# Substitutions in an antibody Fv against a PadR domain protein

The target is a transcription regulator PadR N-terminal domain-containing protein from a Candidatus Bathyarchaeota archaeon.

Target sequence: MPRPKGSLGETKLKILAIICFNERCNEHSYGYNVWLKLKEKFHCYMNDGGLRNVYHHLESLYRLGLIMKNGNVKVNGAPPRMTYVLTESGKALKDKYEKYLKLLM

Starting heavy and light chains, each numbered sequentially: VH: EVKLEESGGGLVQPGGSMKLSCVASGFTLNNFIYNWVRQSPEKGLEWVAEIDYDPDGSGTHYAESVKGRFTISRDDSKSSVYLQMNNLRPEDTGIYYCTRQFGLKFDYWGQGTLVTVSA VL: DIVLTQSPASLAVSLGQRATISCRASESLEKDDFSLMNWFQQKPGQPPKLLIYSGSNLASGVPARFSGSGSGTDFSLNIHPMEEDDIAMYFCQQLKSLPHTFGGGTKLEIK

Predicted complex (target, then binder):
């Protein structure tokens, strides 16, 4: 296993924790509800630019192979939303985001 | 087992058109990015285009050298990826590979199909 | 576009010895402390085969005698011990930005 030179940023770890939590609750993860959880539970991204940053983080995690796209869902009054789930690589990082996962429980 | 198989290559004159096909087998999910990568002695390995899993159709990207001339598409019900190539030029000559991308991993490649653009 | 420069262009190594192939990027390939760099092996008449992804992770089914190291702009592929099956071309690839560029290749032979 390679030695990391550092780690994923704190926000990316919180996002992985939120996706993990949503999966355990049988709920979809998409940009808007991930942003709401970041804002409500971790006090991140409270301004207008926060949602754009969440989509940027999700794309980055997707390109790293830590999450994967799981199709669109229809949300009332909004365009269809791309959903995300953890990959096996994303689940393998649980030790790094577990502290945030506990805060969501 | 995931297997990719390209077809549709051949000889074509400059200005001509050609459509390449790539058929995937041994998978039950279509949640991957698919890429075309070409290879020639002059330019080596060269990324051409990608198509993401995106039902709303916004997940395509192209190398600048082929933008406006090539169109990548996918039909998930047929487990197939396509490359429509128009206004072909001699510098488009090469072996065209279809490859699957999962995150950072370009982990499956087809055997390639030869495209020759010559007068 | 990110330019990848491989060295040497050709390398001959005795059986059982260490082969080292270098790849230098025109800008850092680090993002979120991941190295966005892959290594491929290509034998005559075959497609490229993934060896190493994300700088140092061994791809499935690849022998442990292959390893990747480096960070930033400087990366290496090591083969130890060298075997006859390793005679091939080797390419690096960056995934930090589109277009995903490749190195020019290194030909590896038995001395």
């Amino acid at each position: 296993m390679p030695r990391p030179k550092g780690s994923l940023g704190e926000t990316k770890l919180k996002i992985l924790a939120i996706i993990c939590f949503n999966e355990r609750c049988n709920e979809h993860s998409y940009g808007y509800n991930v942003w709401l959880k970041l804002k409500e539970k971790f006090h991140c991204y409270m301004n207008d630019g926060g949602l754009r940053n969440v989509y940027h983080h999700l794309e980055s995690l997707y390109r790293l192979g830590l999450i994967m796209k799981n199709g669109n869902v229809k949300v009332n009054g909004a365009p269809p939303r791309m959903t995300y789930v953890l990959t096996e690589s994303g689940k393998a990082l649980k030790d790094k985001y577990e502290k945030y996962l506990k805060l969501l429980m | 087992e995931v297997k990719l198989e390209e077809s549709g290559g051949g000889l074509v004159q400059p200005g001509g058109s050609m459509k390449l096909s790539c058929v995937a087998s041994g998978f039950t999910l279509n949640n991957f990015i698919y890429n075309w990568v070409r290879q020639s002695p002059e330019k080596g390995l060269e990324w051409v285009a990608e198509i993401d899993y995106d039902p709303d159709g916004s997940g395509t990207h192209y190398a600048e050298s082929v933008k406006g001339r090539f169109t990548i598409s996918r039909d998930d019900s047929k487990s197939s990826v396509y490359l429509q190539m128009n206004n072909l030029r001699p510098e488009d000559t090469g072996i065209y590979y279809c490859t699957r991308q999962f995150g950072l991993k370009f982990d499956y490649w087809g055997q390639g199909t030869l495209v020759t653009v010559s007068a | 576009d990110i330019v990848l420069t491989q060295s040497p262009a050709s390398l001959a190594v005795s059986l059982g010895q260490r082969a080292t192939i270098s790849c230098r990027a025109s800008e850092s390939l680090e993002k979120d402390d991941f190295s966005l760099m892959n290594w491929f092996q290509q034998k005559p008449g075959q497609p490229p085969k993934l060896l190493i992804y994300s700088g140092s992770n061994l791809a499935s089914g690849v022998p442990a005698r292959f390893s990747g190291s480096g960070s930033g702009t400087d990366f290496s592929l090591n083969i130890h011990p060298m075997e006859e099956d390793d005679i091939a071309m080797y390419f690096c690839q960056q995934l930090k930005s589109l277009p995903h560029t490749f190195g020019g290749g290194t030909k590896l032979e038995i001395k």

All structures and binding outcomes here are computed predictions, and none has been measured.

## Heavy Asp54Asn and light Lys31Glu

In the starting design, our first reference, heavy Asp54 has no steady target contact and light Lys31 grazes target Ser60. What happens when one loses its charge and the other reverses it?

The variant is superior by the score and becomes the reference. Light Glu31 takes over a hydrogen bond to target Ser60 from light Asp32, which now packs on target Leu8. Heavy Asn54 brushes target Met82. An acid may suit the nearby basic target residues better than lysine, though neither substitution is tested alone.

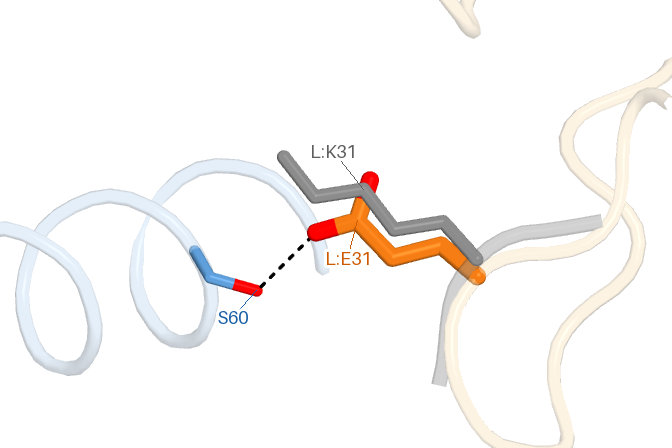
Light Lys31Glu beside target Ser60, with the old side chain gray, the new one orange and the target blue. Throughout, dashed lines are the polar contacts of just the one model drawn; the text follows the consensus of the predictions, so the two can differ.

## Heavy Leu104Phe

Heavy Leu104, in CDR-H3, packs on target Leu64. Would a larger hydrophobic side chain do more?

The calculation strongly disfavors it, and the reference stays. Phenylalanine still packs on target Leu64, and light Asp32 gains a salt bridge to target Arg3. These contacts do not explain the drop, though a bulky ring may fit poorly here.

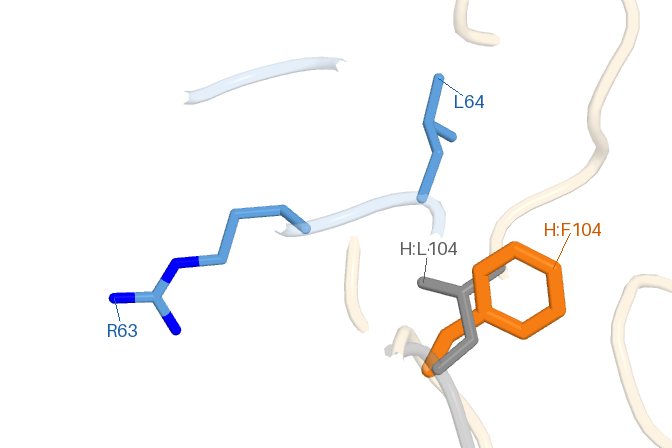
Heavy Leu104Phe beside target Arg63 and Leu64.

## Heavy Ile33Val and light Phe34Thr

Heavy Ile33 rests on target Tyr62, while light Phe34 covers target Leu8, Leu64 and Leu66. Can smaller side chains do these jobs?

This variant is far inferior by the score and is dropped. It cannot be placed on the target with confidence. Threonine probably leaves much of the leucine cluster uncovered, but the shortening at heavy 33 may also count.

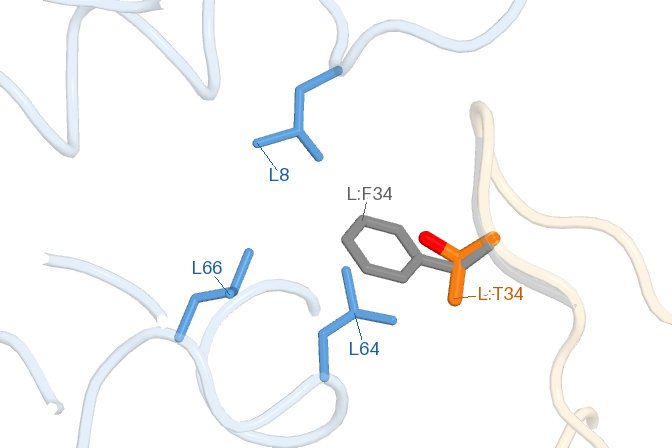
Light Phe34Thr overlaid on the reference pose, with target Leu8, Leu64 and Leu66.

## Heavy Phe102Leu, Gly103Pro and Leu104Tyr

Heavy Phe102 packs on target Thr87, heavy Gly103 skims target Tyr62 through Gly65, and heavy Leu104 meets target Leu64. How does CDR-H3 respond when all three change?

The result is heavily disfavored by the calculation and is discarded. No reliable binding arrangement emerges. Proline may forbid a backbone shape that glycine allows, and tyrosine again puts an aromatic ring at 104, but the effects cannot be separated.

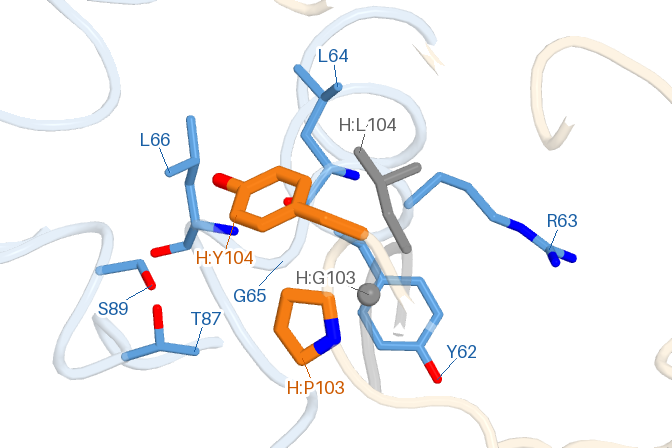
Heavy Gly103Pro and Leu104Tyr overlaid on the reference pose, near target Tyr62 through Leu66, Thr87 and Ser89.

## Heavy Leu104Pro

Consider again heavy Leu104 against target Leu64. What does a compact, rigid proline do there?

By the score it is inferior, so the reference is unchanged. Proline keeps the packing, and light Asp32 gains a salt bridge to target Arg3. However, heavy Asn31 loses its hydrogen bond to the backbone of target Lys69, and light Asp33 leaves target Ser7. A stiffer loop may alter how the neighboring loops sit.

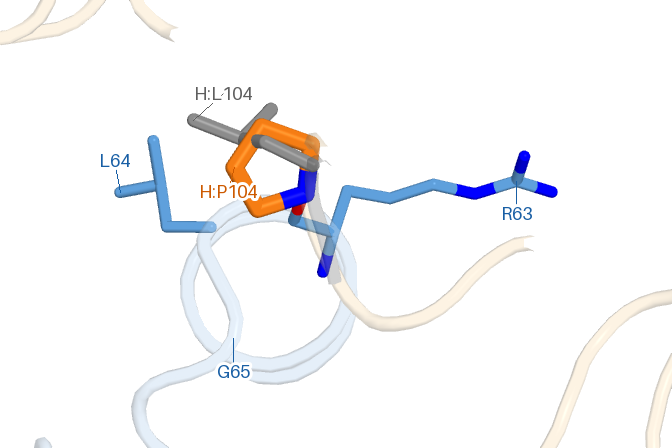
Heavy Leu104Pro beside target Arg63, Leu64 and Gly65.

## Light Leu95Val

Light Leu95, in CDR-L3, makes no lasting contact with the target. Does shortening it matter?

The score is essentially unchanged, and leucine is retained. Valine makes no lasting contact either, which probably explains why this conservative substitution is tolerated.

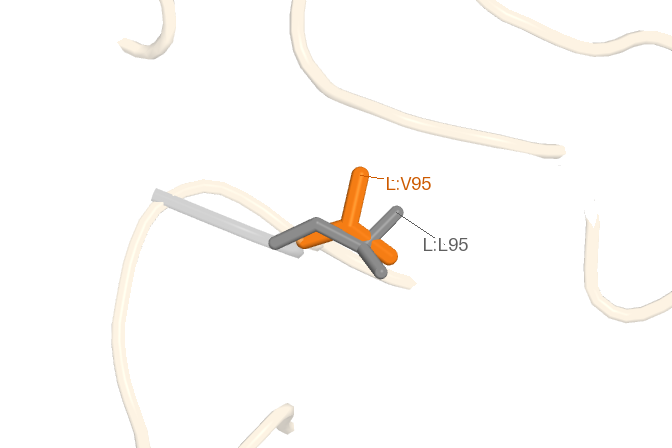
Light Leu95Val, with no target residue close enough to draw.

## Heavy Leu104Pro with light Leu29Val and Leu98Phe

Heavy Leu104 packs on target Leu64, while light Leu29 and Leu98 have no steady target partners. How does the proline fare alongside two light-chain substitutions?

The calculation favors the combination, and all three enter the reference. Heavy Pro104 lightly touches target Arg63, Leu64 and Gly65. Light Phe98 grazes target Arg63, light Val29 stays out of contact, and light Glu31 gains packing on target Leu64. Heavy Asn31 again loses its bond to target Lys69.

Since proline alone is disfavored, one or both light substitutions appear to make the difference, perhaps by reshaping the loops around it.

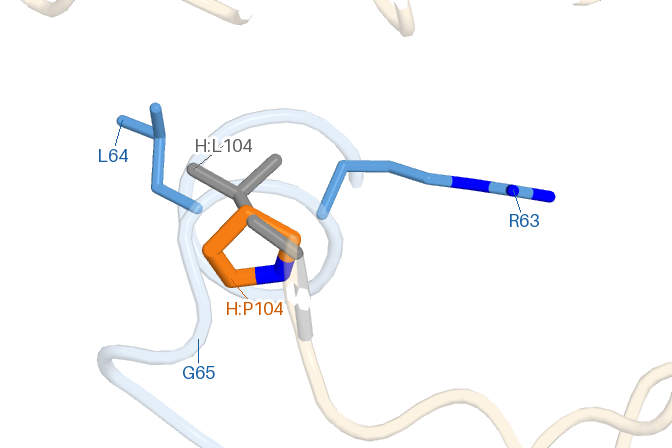
Heavy Leu104Pro in this combination, beside target Arg63, Leu64 and Gly65.

## Heavy Pro55His

Heavy Pro55, in CDR-H2, packs on target Asn72. What does a larger, polar ring bring?

The two designs are about level by the score, and proline stays. The binder shifts, with heavy His55 hydrogen bonding to the backbone of target Pro80 and packing on target Arg81. Other heavy residues gain contacts with target Lys69 and Tyr62, but heavy Glu50 loses its salt bridge to target Arg63 and heavy Asp52 releases target Tyr62. Gains and losses seem to cancel.

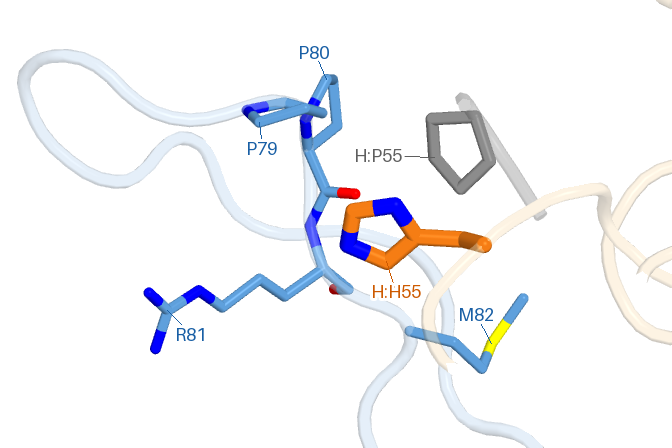
Heavy Pro55His near target Pro79 through Met82, with the old binder overlaid on the new pose.

## Heavy Asn54Tyr and light Asn57Gln

In the current reference, heavy Asn54 hydrogen bonds to target Lys69, and light Asn57 brushes target Pro2 through Lys5. Will longer side chains reach more of the target?

The pair is disfavored by the calculation and is set aside. The pose moves, neither new residue holds a steady contact, and heavy Tyr53 comes off target Gly71. Losing these contacts along the target's strand may account for the decline.

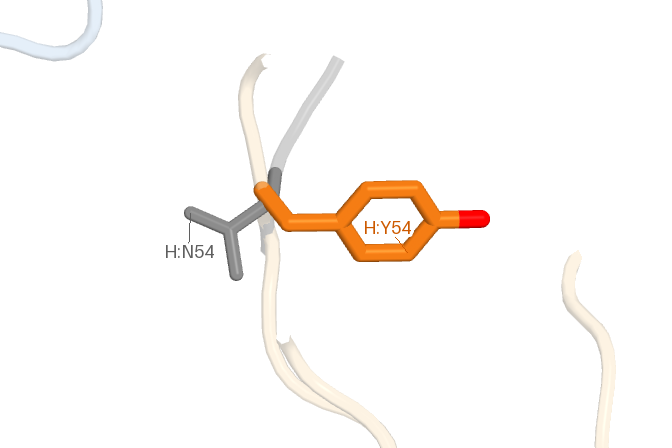
Heavy Asn54Tyr with the old binder overlaid on the new pose and no target residue near enough to draw.

## Heavy Ile33Thr and Asn54Leu with light Phe34Asp

Heavy Ile33 packs on target Tyr62, and heavy Asn54 bonds to target Lys69. Light Phe34 now lies against target Pro4, Lys5, Gly6, Leu8 and Leu64. What if polar and nonpolar character are exchanged at each position?

The variant proves far inferior by the score and is not kept. In a shifted pose, light Asp34 forms a salt bridge with target Lys12 and hydrogen bonds to target His56 and Ser60, while heavy Leu54 meets target Trp35. Heavy Thr33 has no steady partner, and packing on target Tyr62, Gly71 and Thr87 is lost. The new polar bonds apparently cannot repay so much lost packing.

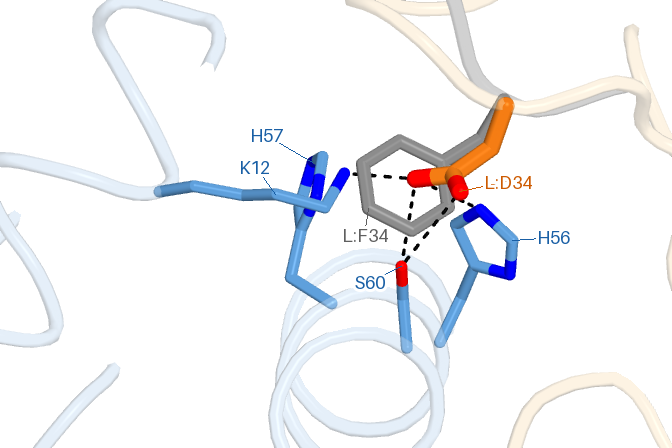
Light Phe34Asp near target Lys12, His56, His57 and Ser60, with the old binder overlaid on the new pose.

## Heavy Phe102Arg with light Phe34Asp and Tyr53Trp

Heavy Phe102 packs on target Met68 and Thr87, light Phe34 covers target Leu8 and Leu64, and framework residue light Tyr53 grazes target Pro2. Can charges replace both phenylalanines while the tyrosine grows?

The calculation weighs heavily against this variant, leaving the reference in place. Its position on the target is uncertain. Charged groups are costly to bury against nonpolar surfaces, which is a plausible cause.

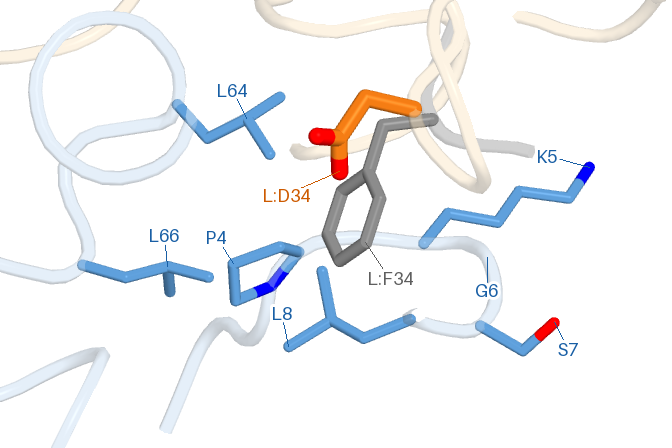
Light Phe34Asp overlaid on the reference pose, with target Pro4 through Leu8, Leu64 and Leu66.

## Heavy Asp52Trp and light Tyr53Trp

Heavy Asp52 packs on and hydrogen bonds to target Tyr62 and forms a salt bridge with target Lys69, but it sits near the like charge of target Glu59. Light Tyr53 just reaches target Pro2. What do two tryptophans offer?

They are markedly inferior by the score, and neither is adopted. Heavy Trp52 packs on target Glu59, Tyr62 and Lys69 without the polar bonds, light Trp53 brushes target Ser89, and heavy Tyr53 loses target Gly71. The aspartate's bonds may be worth more than relief from repulsion, although the light substitution could share the cost.

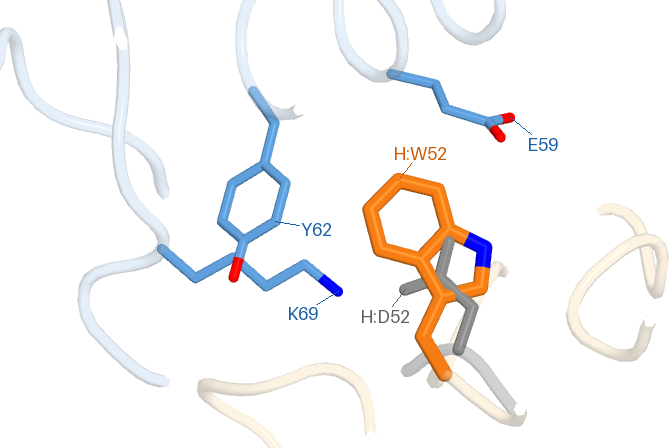
Heavy Asp52Trp near target Glu59, Tyr62 and Lys69, with the old binder overlaid on the new pose.

## Heavy Ile33Leu and light Phe34Gly

Heavy Ile33 meets target Tyr62, and light Phe34 spans the target's N-terminal loop and Leu64. What follows from rebranching one side chain and removing the other?

This pair is strongly disfavored by the calculation and goes no further. The model finds no dependable placement. Glycine leaves nothing to cover the target's leucines and loosens CDR-L1, making it the likelier cause.

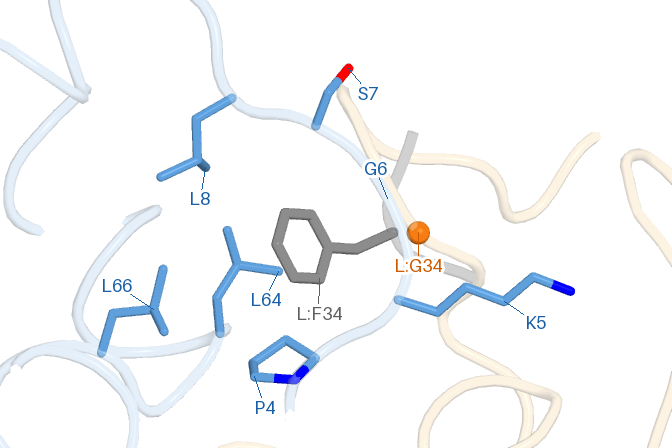
Light Phe34Gly overlaid on the reference pose, with target Pro4 through Leu8, Leu64 and Leu66.

## Light Asp32Leu and Asp33Asn

Light Asp32 packs on target Leu8 and Lys12 and forms a salt bridge with that lysine. Light Asp33 rests on target Gly6. How much do their charges matter?

The calculation shows no clear preference, so both aspartates remain. The binder moves, and light Leu32 packs on target Lys12 and Leu64 while light Asn33 loses contact. Heavy Asn30 and Asn31 gain hydrogen bonds to target Asn72 and Gly71, respectively, as heavy Glu50 and Asp52 lose their bonds to target Arg63 and Tyr62. The alternative pose seems to compensate for the missing charges.

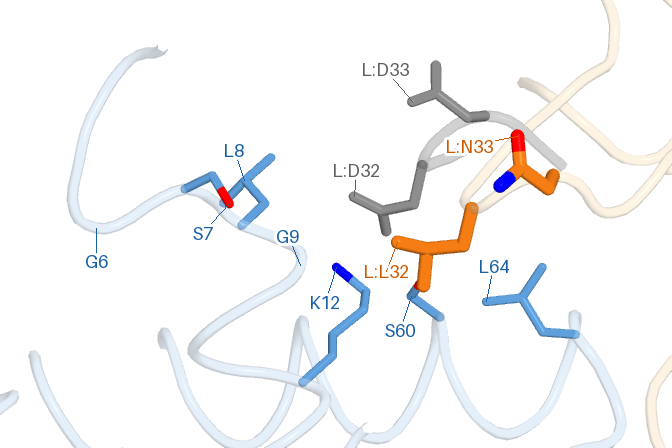
Light Asp32Leu and Asp33Asn near target Gly6 through Gly9, Lys12, Ser60 and Leu64.

## Heavy Phe32Lys

Heavy Phe32, in CDR-H1, has no steady contact with the target. Does a lysine there make any difference?

It is superior by the score and joins the reference. The lysine has no steady contact either. Elsewhere, heavy Pro104 packs on target Leu64, and light Asp32 and Asp33 form salt bridges with target Arg3, while light Asp33 gives up packing on target Gly6. The effect appears indirect, and the contacts do not show how it arises.

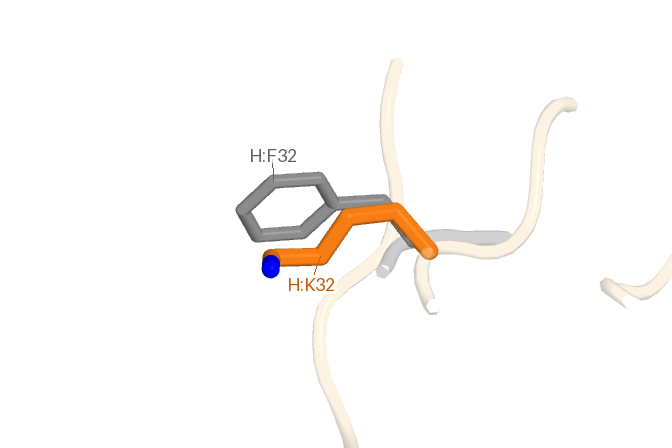
Heavy Phe32Lys, with no target residue within drawing range.

## Light Asp33Tyr and Phe34Gln

Light Asp33 now pairs with target Arg3 and makes a backbone hydrogen bond with target Gly6. Light Phe34 packs on target Gly6, Leu8, Leu64 and Leu66. Can the aromatic ring move one position earlier?

The variant is inferior by the score and is passed over. Light Tyr33 keeps the backbone bond and packs on target Arg3, but cannot form the salt bridge. Light Gln34 hydrogen bonds to the backbone of target Gly6 and still touches target Leu64, yet misses the other leucines. Both losses probably contribute.

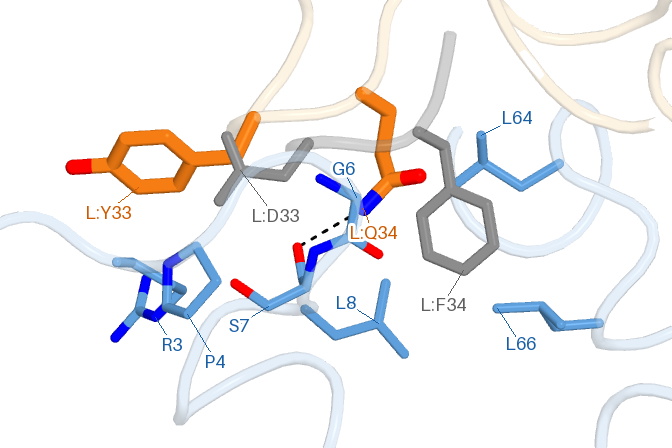
Light Asp33Tyr and Phe34Gln near target Arg3, Gly6, Leu8, Leu64 and Leu66.

## Light Glu31Tyr and Phe34Gln

Light Glu31 hydrogen bonds to target Ser60 and packs on target Leu64, beside the leucine cluster under light Phe34. What if the tyrosine accompanying the glutamine goes here instead?

The calculation disfavors this by a wide margin, and the reference holds. Light Tyr31 merely packs on target Ser60. Light Gln34 bonds to the backbone of target Gly6 and Ser7, again missing target Leu8 and Leu66, and heavy Phe102 loses target Met68. With glutamine common to both variants, tyrosine seems costlier at light 31 than at light 33.

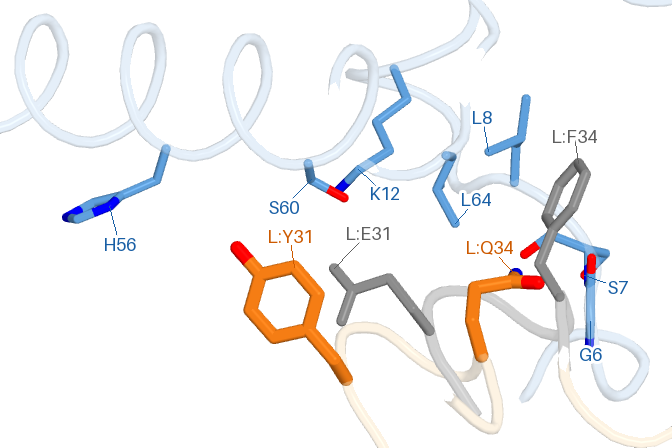
Light Phe34Gln and Glu31Tyr near target Gly6, Ser7, Leu8, Ser60 and Leu64.

## Heavy Ile33Met with light Phe34Lys and Leu36Met

Heavy Ile33 packs on target Tyr62, light Phe34 on the leucine cluster, and light Leu36 on target Leu64. Can long, flexible side chains stand in for them?

The score ranks this variant as inferior, so it is not carried forward. Both methionines keep their predecessors' partners. Light Lys34 packs on target Gly6, Leu8 and Leu64 and bonds to the backbone of that glycine, but loses target Leu66. Light Gly70 also loses its backbone bond to target Lys5. Lysine's carbon chain seems only a partial replacement for the ring.

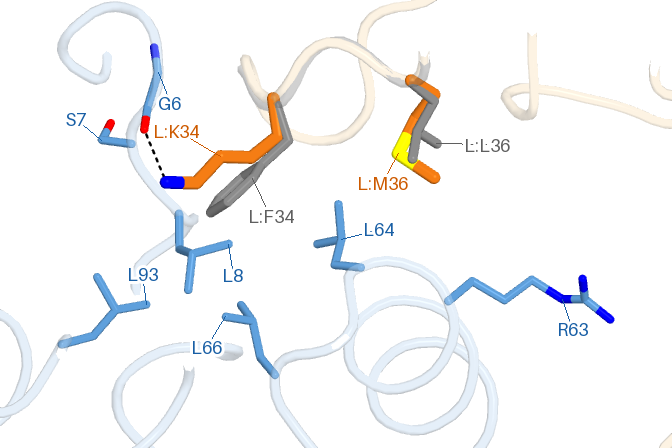
Light Phe34Lys and Leu36Met near target Gly6, Leu8, Arg63, Leu64 and Leu66.

## What this target wants from a binder

The best design carries heavy Phe32Lys, Asp54Asn and Leu104Pro with light Leu29Val, Lys31Glu and Leu98Phe. It is far superior to the start by the score, and its interface is predicted with confidence.

Final sequences: VH: EVKLEESGGGLVQPGGSMKLSCVASGFTLNNKIYNWVRQSPEKGLEWVAEIDYNPDGSGTHYAESVKGRFTISRDDSKSSVYLQMNNLRPEDTGIYYCTRQFGPKFDYWGQGTLVTVSA VL: DIVLTQSPASLAVSLGQRATISCRASESVEEDDFSLMNWFQQKPGQPPKLLIYSGSNLASGVPARFSGSGSGTDFSLNIHPMEEDDIAMYFCQQLKSFPHTFGGGTKLEIK

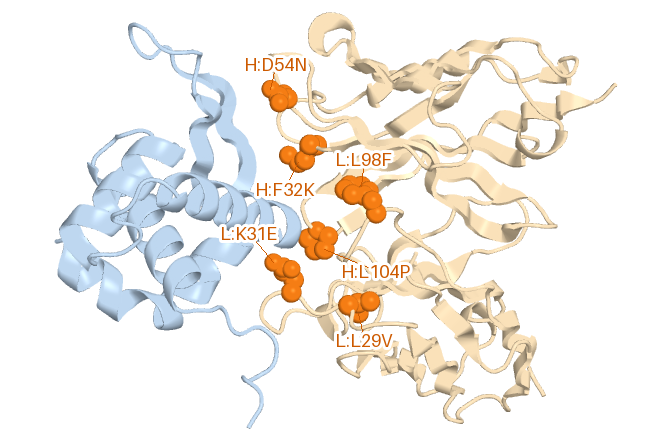
The final complex, with the target pale blue, the binder pale orange and side chains that differ from the start as orange spheres.

The predictions favor hydrophobic cover over target Leu8, Leu64 and Leu66, supplied by light Phe34 with light Leu36 and heavy Pro104. Every variant replacing light Phe34 is disfavored, though each includes other substitutions. The same caveat applies to heavy Ile33 on target Tyr62 and heavy Phe102 on target Met68 and Thr87.

Around this packing, the predictions favor acids: light Glu31 at target Ser60, light Asp32 and Asp33 at target Arg3 and Lys12, heavy Glu50 at target Arg63, and heavy Asp52 at target Tyr62 and Lys69. Some are negotiable, since a shifted pose does about as well without the two light aspartates. Heavy Tyr53 and Pro55 complete the interface along target Lys69 to Asn72.

The calculations argue against small or polar residues at light 34, aromatic bulk at heavy 104, and giving up established packing for new polar bonds. They favor proline at heavy 104 only with its light-chain companions, and lysine at heavy 32 even without a steady target contact.